# A nanobody against Xylella fastidiosa phosphoribosylanthranilate isomerase

The binder covered a surface of loops and helices on N-(5'-phosphoribosyl)anthranilate isomerase from Xylella fastidiosa. The patch included a histidine-bearing loop, the end of a neighbouring helix and stretches near both termini, mixing nonpolar side chains with exposed backbone.

Target sequence: MNIPPYRTRIKFCGMTRVGDVRLASELGVDAVGLIFASGSSRLLTVSAACAIRRTVAPMVNVVALFQNNSADEIHTVVRTVRPTLLQFHGKEEDAFCRTFNVPYLKAIPMAGAEAKRICTRTLYLKYPNAAGFIFDSHLKGGTGQTFDWSRLPIDLHHPFLLAGGITPENVFDAIAATVPWGVDVSSGIELQPGIKDGDKMRQFVEEVRRADGRRQFGVA

Starting nanobody: EVQLVESGGGLVQPGGSLRLSCAASGFTFSNNDVIGWVRRAPGKGEELVARINLSYDHTSYADSVKGRFTISADISKNTAYLQMNSLRVEDTAVYYCARYHIDFGSPEYATVYWGQGTLVTVSS

This is the structural model for those sequences.
């Protein structure tokens, strides 16, 4: 049987505890996210991030997330935590993002009054060196778990991750609607900010795998 | 050569209906395809109106057309459709069929094939 291979990548973001990272590795996620943005309830010190980094399983990506951090802060994280990818959530420009010699993902907000249809050409002109994009699909005003997929770029051929309000309960439909390279979840698998719920983590992975299995056969 | 050819556009009064067709040639629609309808109104950018993911039999619609438009596909006829009901003046646009082909084994994540477009004019 020649079934076209596809597997939605899974990123668990906002990891703060070694035990949660171990479970993420056992569940076969593709990436864990460590947050260094100063306004986050999931913010890590470099020391805490290093402790987590040492427990990440082989072949799991470590994504360091920044939001308008100084270059010195980012250089420190790169040298000491040694992430495999950087993620920029702020107003950072391409020239800044590429100075750290680590591939980067750029987060693009999809909600709010200014979140009109994103032009793919504009993204390529603005971030020519991005390895990919993360589309944060929170609803306007942050009112729920539903996302407005109509704002996604129409002809994007770069890898993208879908984020914002993704949960075990909606990830199947999110994948079916948007066909992303991967999905990025944080609060949707938590007991409370920064503390993951093992049952939700398992359920999330199961739902992603179910969506991938359905695509290969095309029948109910 | 991959081609998508739209048809079924025209002039219609507000409240009327039209059915657009998108016939594929040079390839066959499969359960691995995502087919979309995109419109471009005069003086406006592109709007993704409707999408069908054949693998999941999953349809999605822009808020502006929910409840009025229905996307479907008939694989045996190699054709996708957009049924447009309760048409409004603001639905006036050129409507394009798009096929999203996801190829995770190639350097490009996805290839998008576009039709030539068909004009829909909603006017009293």
């Amino acid at each position: 049987m020649n079934i076209p291979p596809y597997r939605t990548r899974i990123k668990f973001c906002g990891m703060t505890r070694v035990g949660d990272v171990r479970l993420a590795s056992e569940l076969g996620v593709d990436a864990v996210g460590l947050i260094f943005a100063s306004g986050s309830s999931r913010l890590l010190t470099v020391s805490a991030a290093c402790a987590i980094r040492r427990t990440v399983a082989p072949m799991v990506n470590v994504v360091a997330l920044f939001q308008n951090n100084s270059a010195d802060e980012i250089h420190t994280v790169v040298r000491t935590v040694r992430p495999t990818l950087l993620q920029f959530h702020g107003k950072e420009e391409d020239a800044f993002c590429r100075t750290f010699n680590v591939p980067y993902l750029k987060a693009i907000p999809m909600a709010g009054a200014e979140a009109k249809r994103i032009c793919t050409r504009t993204l390529y002109l603005k971030y020519p060196n991005a390895a990919g994009f993360i589309f944060d699909s929170h609803l306007k005003g942050g009112t729920g778990q539903t996302f407005d997929w109509s704002r996604l770029p129409i002809d994007l051929h770069h890898p993208f991750l879908l984020a914002g309000g993704i949960t075990p309960e909606n990830v199947f439909d999110a994948i079916a609607a948007t066909v992303p390279w991967g999905v990025d979840v944080s609060s949707g698998i938590e007991l409370q900010p920064g503390i993951k719920d093992g049952d939700k983590m398992r359920q999330f992975v199961e739902e992603v795998r179910r969506a991938d299995g359905r695509r290969q056969f095309g029948v109910a | 050569e991959v081609q998508l050819v739209e048809s079924g556009g025209g002039l219609v009064q507000p409240g009327g209906s039209l059915r657009l067709s998108c016939a594929a040639s040079g390839f066959t629609f499969s359960n691995n395809d995502v087919i979309g309808w995109v419109r471009r109104a005069p003086g406006k950018g592109e709007e993704l109106v409707a999408r069908i993911n054949l693998s999941y039999d999953h349809t999605s619609y822009a808020d502006s057309v929910k409840g009025r438009f229905t996307i479907s596909a008939d694989i045996s006829k190699n054709t996708a459709y957009l049924q447009m009901n309760s048409l409004r003046v603001e639905d006036t646009a050129v409507y394009y069929c798009a096929r999203y082909h996801i190829d995770f084994g190639s350097p490009e994540y996805a290839t998008v094939y576009w039709g030539q477009g068909t004009l829909v004019t909603v006017s009293s």

The structures and binding effects described here came from computational predictions rather than measurements. Residues are numbered sequentially along each chain, not by an antibody scheme.

At the start, the binder's CDR2 loop lay against target Ala176 and Arg215, while CDR3 reached target Ile154, Pro159 and Trp181. In each round, a script made replacements in the running best.

## CDR3 and CDR2 around the helix end

Round 1 made I102E in CDR3, and the variant was predicted to bind more loosely. Binder Ile102 had rested against target Val179, whereas the glutamate variant could not be placed with confidence. A charge probably suited this nonpolar contact poorly.

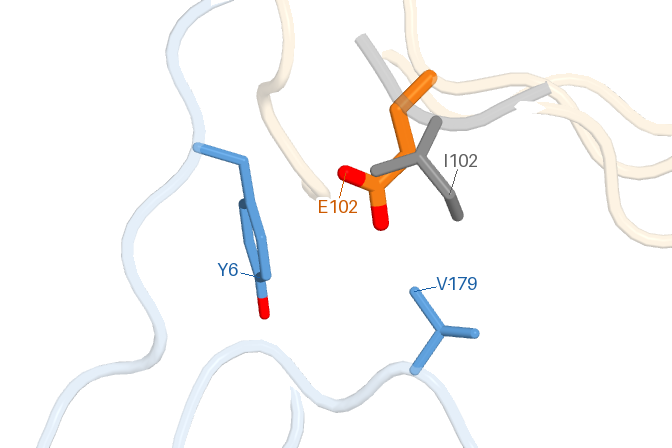
I102E laid onto the earlier pose near target Tyr6 and Val179, with the old side chain gray, the new one orange and target residues blue. These views use one predicted model apiece and draw its polar contacts as dashes; the discussion ignores those that don't recur across predictions.

Round 2 put S55E and Y109W in the binder: likely a poorer binder than the running best, by prediction. In CDR2, Ser55 had touched target Arg215. In CDR3, Tyr109 had lain against target His158, Pro159, Phe160 and Trp181. No reliable pose emerged, and neither replacement could be blamed alone.

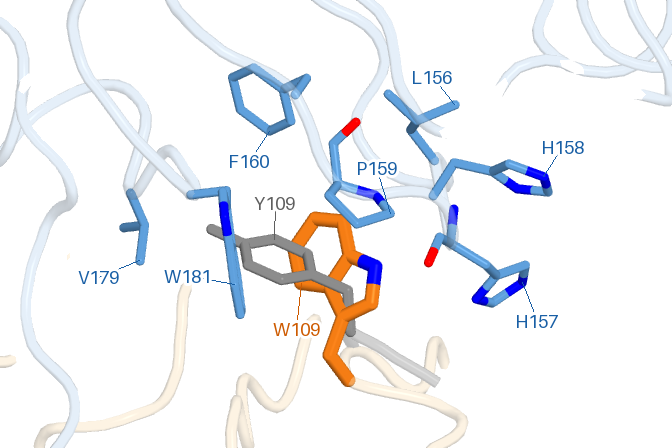
Y109W near target His158, Pro159, Phe160 and Trp181.

In round 3, introducing R51Y into CDR2 lowered predicted affinity. Binder Arg51 had hydrogen-bonded to the backbone of target Ala177. A rigid ring may have been unable to mimic that long, flexible donor, though the variant's placement was too uncertain to tell.

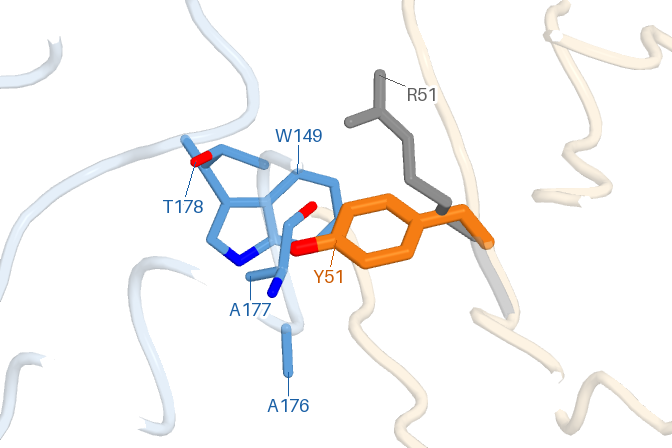
R51Y laid onto the earlier pose near target Trp149 and Ala177.

For round 4's CDR2 variant, N53S with S55G, we expected binding far stronger than the running best's. Binder Ser53 kept the asparagine's hydrogen bond to the backbone of target Ala176, while Gly55 only grazed target Arg215, where serine had packed.

Binder Val34 gained contacts with target Ile154 and Val179, and binder Arg51 switched its backbone partner from Ala177 to Leu152, although binder Ser60 and Trp114 lost contacts. Smaller residues may have let the loop settle differently, but their separate effects were unresolved. Both were carried forward.

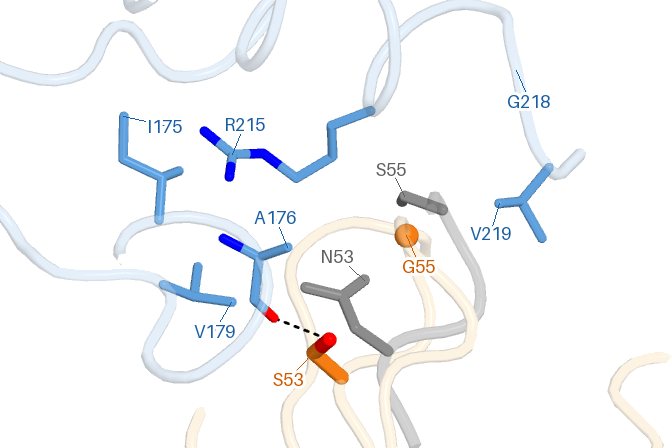
N53S and S55G near target Ala176 and Arg215.

## The histidine loop and the terminal segments

In round 5, V112S in CDR3 seemed to leave predicted affinity where it was. Binder Val112 had touched target Asp155 and His157; serine kept the former contact and hydrogen-bonded to the histidine. The new bond may merely have offset lost packing. Valine stayed.

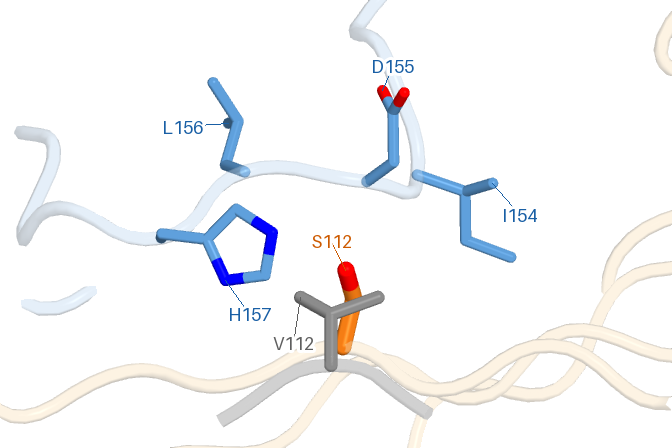
V112S beside target Asp155 and His157.

With Y56W in CDR2, the round 6 binder was predicted to hold the target far more loosely. Binder Tyr56 had nestled among target Phe172, Ile175, Ala176, Ala211, Arg214 and Arg215, hydrogen-bonding to Arg215 and the Ala211 backbone. Tryptophan kept the backbone bond but lost the other. The pose shifted and binder Val34 lost its packing, suggesting that the larger ring did not fit.

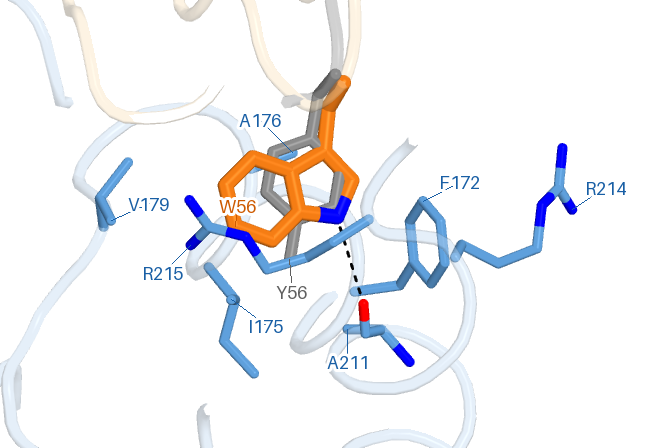
Y56W among target Phe172, Ala176, Ala211 and Arg215.

Round 7 placed G55K in CDR2: likely a poorer binder, as modelled. Lysine reached the backbone of target Asp212, which glycine had not, but binder Asn31 and Asn32 lost their hydrogen bonds to target Arg215. The long side chain apparently disturbed more than its new bond repaid.

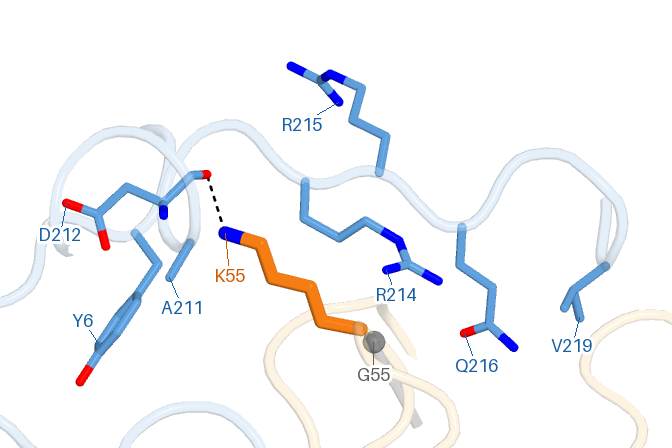
G55K near target Asp212 and Arg215.

Introducing F104Y into CDR3 in round 8 reduced computed affinity. Binder Phe104 had touched target Tyr6; tyrosine kept that contact, added target Trp181 and hydrogen-bonded to target Arg9. Elsewhere, binder Tyr56 lost contact with target Phe172, but the contacts did not clearly explain the decline.

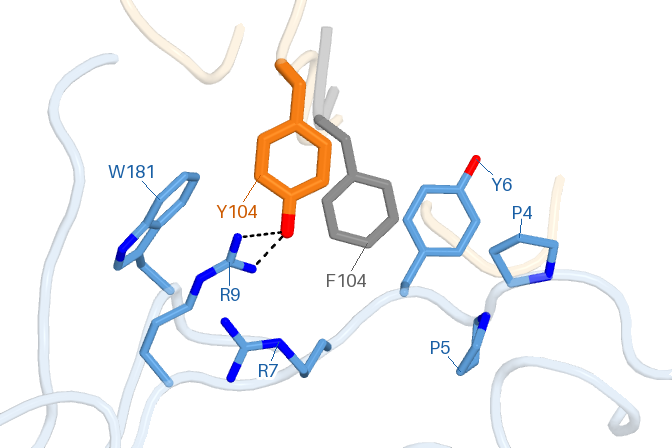
F104Y near target Tyr6, Arg9 and Trp181.

For round 9's variant, Y56E in CDR2 with Y100V in CDR3, we expected far weaker binding than the running best's. Binder Tyr56 had bridged two target helices, and binder Tyr100 had leaned on target Ile154 and Phe160. Removing both rings presumably cost much packing, but no dependable pose was obtained, and this round could not separate the effects.

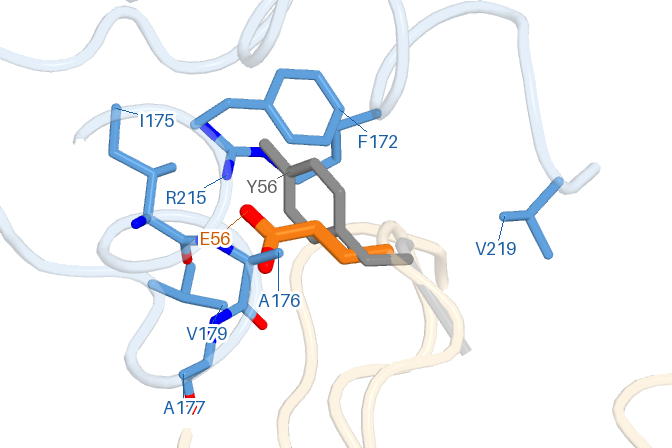
Y56E laid onto the earlier pose near target Phe172, Ala176 and Arg215.

## The nonpolar patch around target Ile154 and Phe160

In round 10, V34Y in CDR1 appeared to leave predicted affinity far lower. Binder Val34 had fitted against target Ile154 and Val179. The variant had no trustworthy pose; a plausible reading was that tyrosine overfilled a space suited to a small hydrophobic side chain.

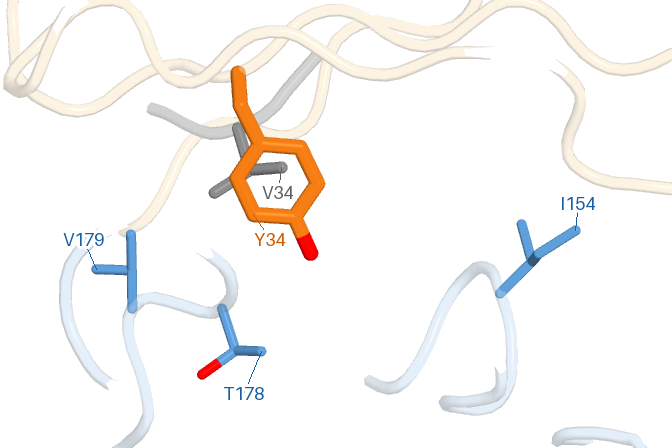
V34Y near target Ile154, Thr178 and Val179.

Round 11 made Y109F in CDR3, and this binder was predicted to bind more tightly. In the running best, Tyr109 had touched target Pro159 and Trp181. Phenylalanine kept both and added target His157, His158 and Phe160, while binder Ala110 gained a backbone-to-backbone hydrogen bond with His157. Shedding the hydroxyl probably let the ring seat more closely. Y109F was carried forward.

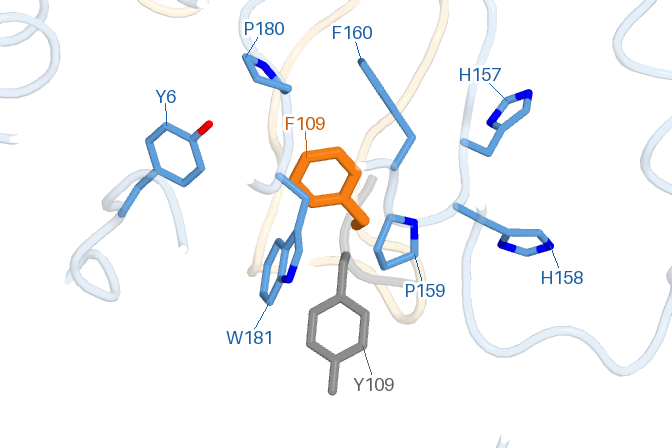
Y109F among target His157, Pro159, Phe160 and Trp181.

Round 12 put Y100R in CDR3: likely a better binder than the running best, by prediction. Binder Tyr100 had contacted target Ile154, Phe160 and Val179 and hydrogen-bonded to the Val179 backbone. Arginine packed only against Phe160 but bonded to the backbones of both target Thr178 and Val179. Its guanidinium group plausibly suited the carbonyls exposed at this helix end. Y100R was kept.

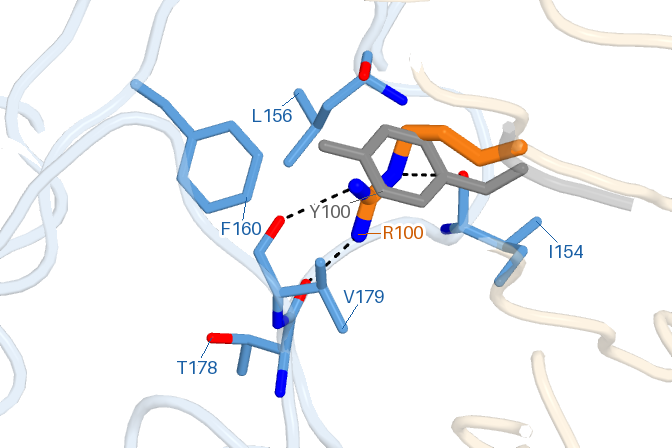
Y100R near target Phe160, Thr178 and Val179.

Introducing R100V at the same position in round 13 lowered predicted affinity. Valine touched target Ile154 but gave up arginine's backbone bonds and its contact with target Phe160. The position seemed to need reach and a hydrogen-bond donor.

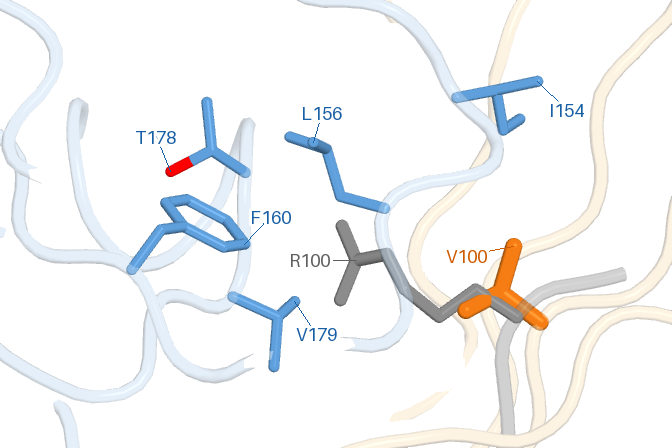
R100V near target Ile154, Phe160 and Thr178.

## The flanks of CDR3

For the V112Y variant in round 14, we expected weaker binding than the running best's. Tyrosine kept valine's contact with target Asp155 and added target Ile154, but binder Trp114 lost both, and binder Glu108 lost its hydrogen bond to target His157. Since serine had been tolerated here, crowding was the likely cause.

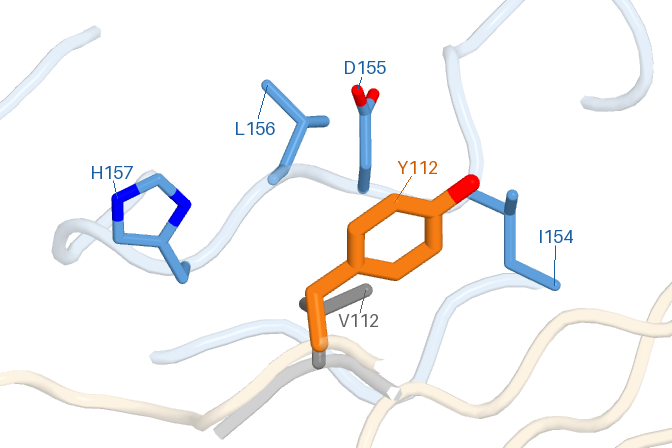
V112Y beside target Ile154, Asp155 and His157.

In round 15, F104D seemed to leave computed affinity about where it was. Binder Phe104 had by then rested on target Pro4, and aspartate lay against target Pro5 and Tyr6 instead. An aromatic ring appeared dispensable here, but the running best kept phenylalanine.

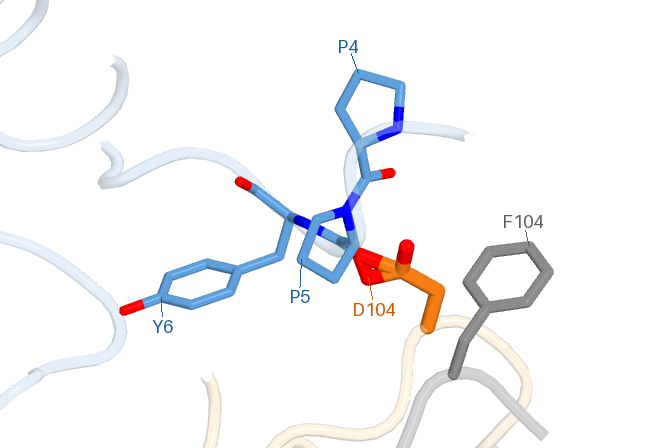
F104D beside target Pro4, Pro5 and Tyr6.

## The sites beside target Trp181 and Arg215

Round 16 combined S53F in CDR2 with F109Q in CDR3, and the binder was predicted to bind far more loosely. Binder Phe53 exchanged serine's hydrogen bond to the target Ala176 backbone for packing against target Ala176, Val179 and Arg215. Of the ring's broad contacts at binder position 109, glutamine retained only target Pro159 and Trp181. Bulk at one site, lost packing at the other, or both could have been responsible.

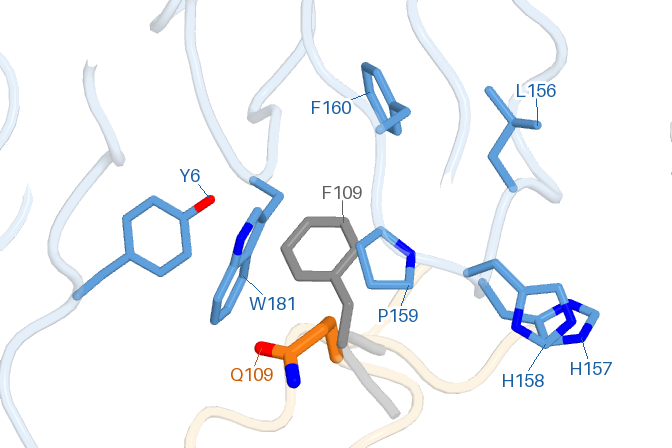
F109Q among target His157, Pro159, Phe160 and Trp181.

Round 17 placed Y56E alone in CDR2: likely a far poorer binder, as modelled. Glutamate still touched target Phe172 and Ala176 but lost tyrosine's packing against target Ala211, Arg214 and Arg215, along with its hydrogen bonds. Even with arginines nearby, a negative charge apparently could not substitute for the phenol ring.

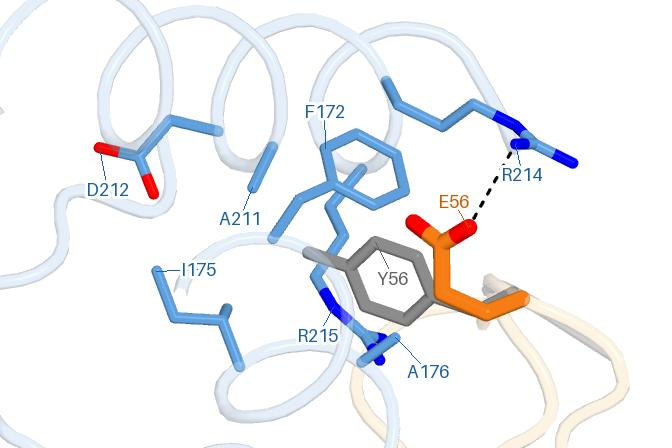
Y56E near target Phe172, Ala211, Arg214 and Arg215.

## The whole interface

The best design was the round 12 variant, carrying N53S, S55G, Y100R and Y109F. Its modelled interface was confident, and its predicted binding was far better than the starting design's.

Final sequence: EVQLVESGGGLVQPGGSLRLSCAASGFTFSNNDVIGWVRRAPGKGEELVARISLGYDHTSYADSVKGRFTISADISKNTAYLQMNSLRVEDTAVYYCARRHIDFGSPEFATVYWGQGTLVTVSS

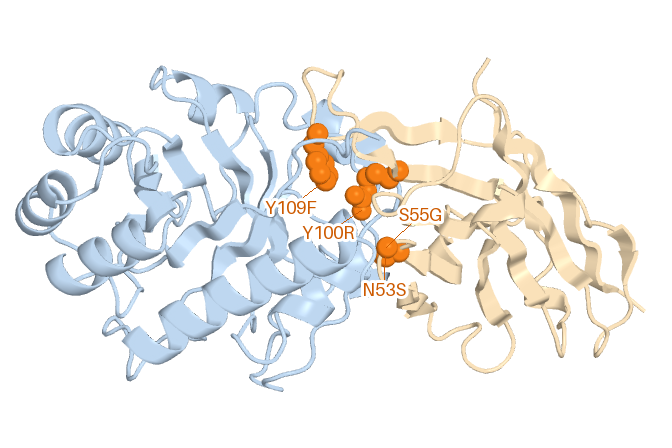
The final complex, with the target pale blue, the binder pale orange and side chains that differ from the start as orange spheres.

The predictions favored two aromatic anchors on the binder: tyrosine at 56, packing and hydrogen-bonding between target helices, and phenylalanine at 109, against the target's histidine loop and Trp181. At binder position 100 they favored arginine, a long donor able to reach the backbone of target Thr178 and Val179. They also favored compact Val34 on the nonpolar patch, the small Ser53 and Gly55 as a pair, and keeping binder Arg51 and Ile102.

Binder positions 104 and 112 tolerated aspartate and serine respectively, though tyrosine fared worse at both. The changes to avoid were added bulk at 34, 55, 56 or 112, glutamate at 56 or 102, and a short nonpolar residue at 100. New contacts seldom helped predicted binding when they came at the expense of a neighbour's hold on the target.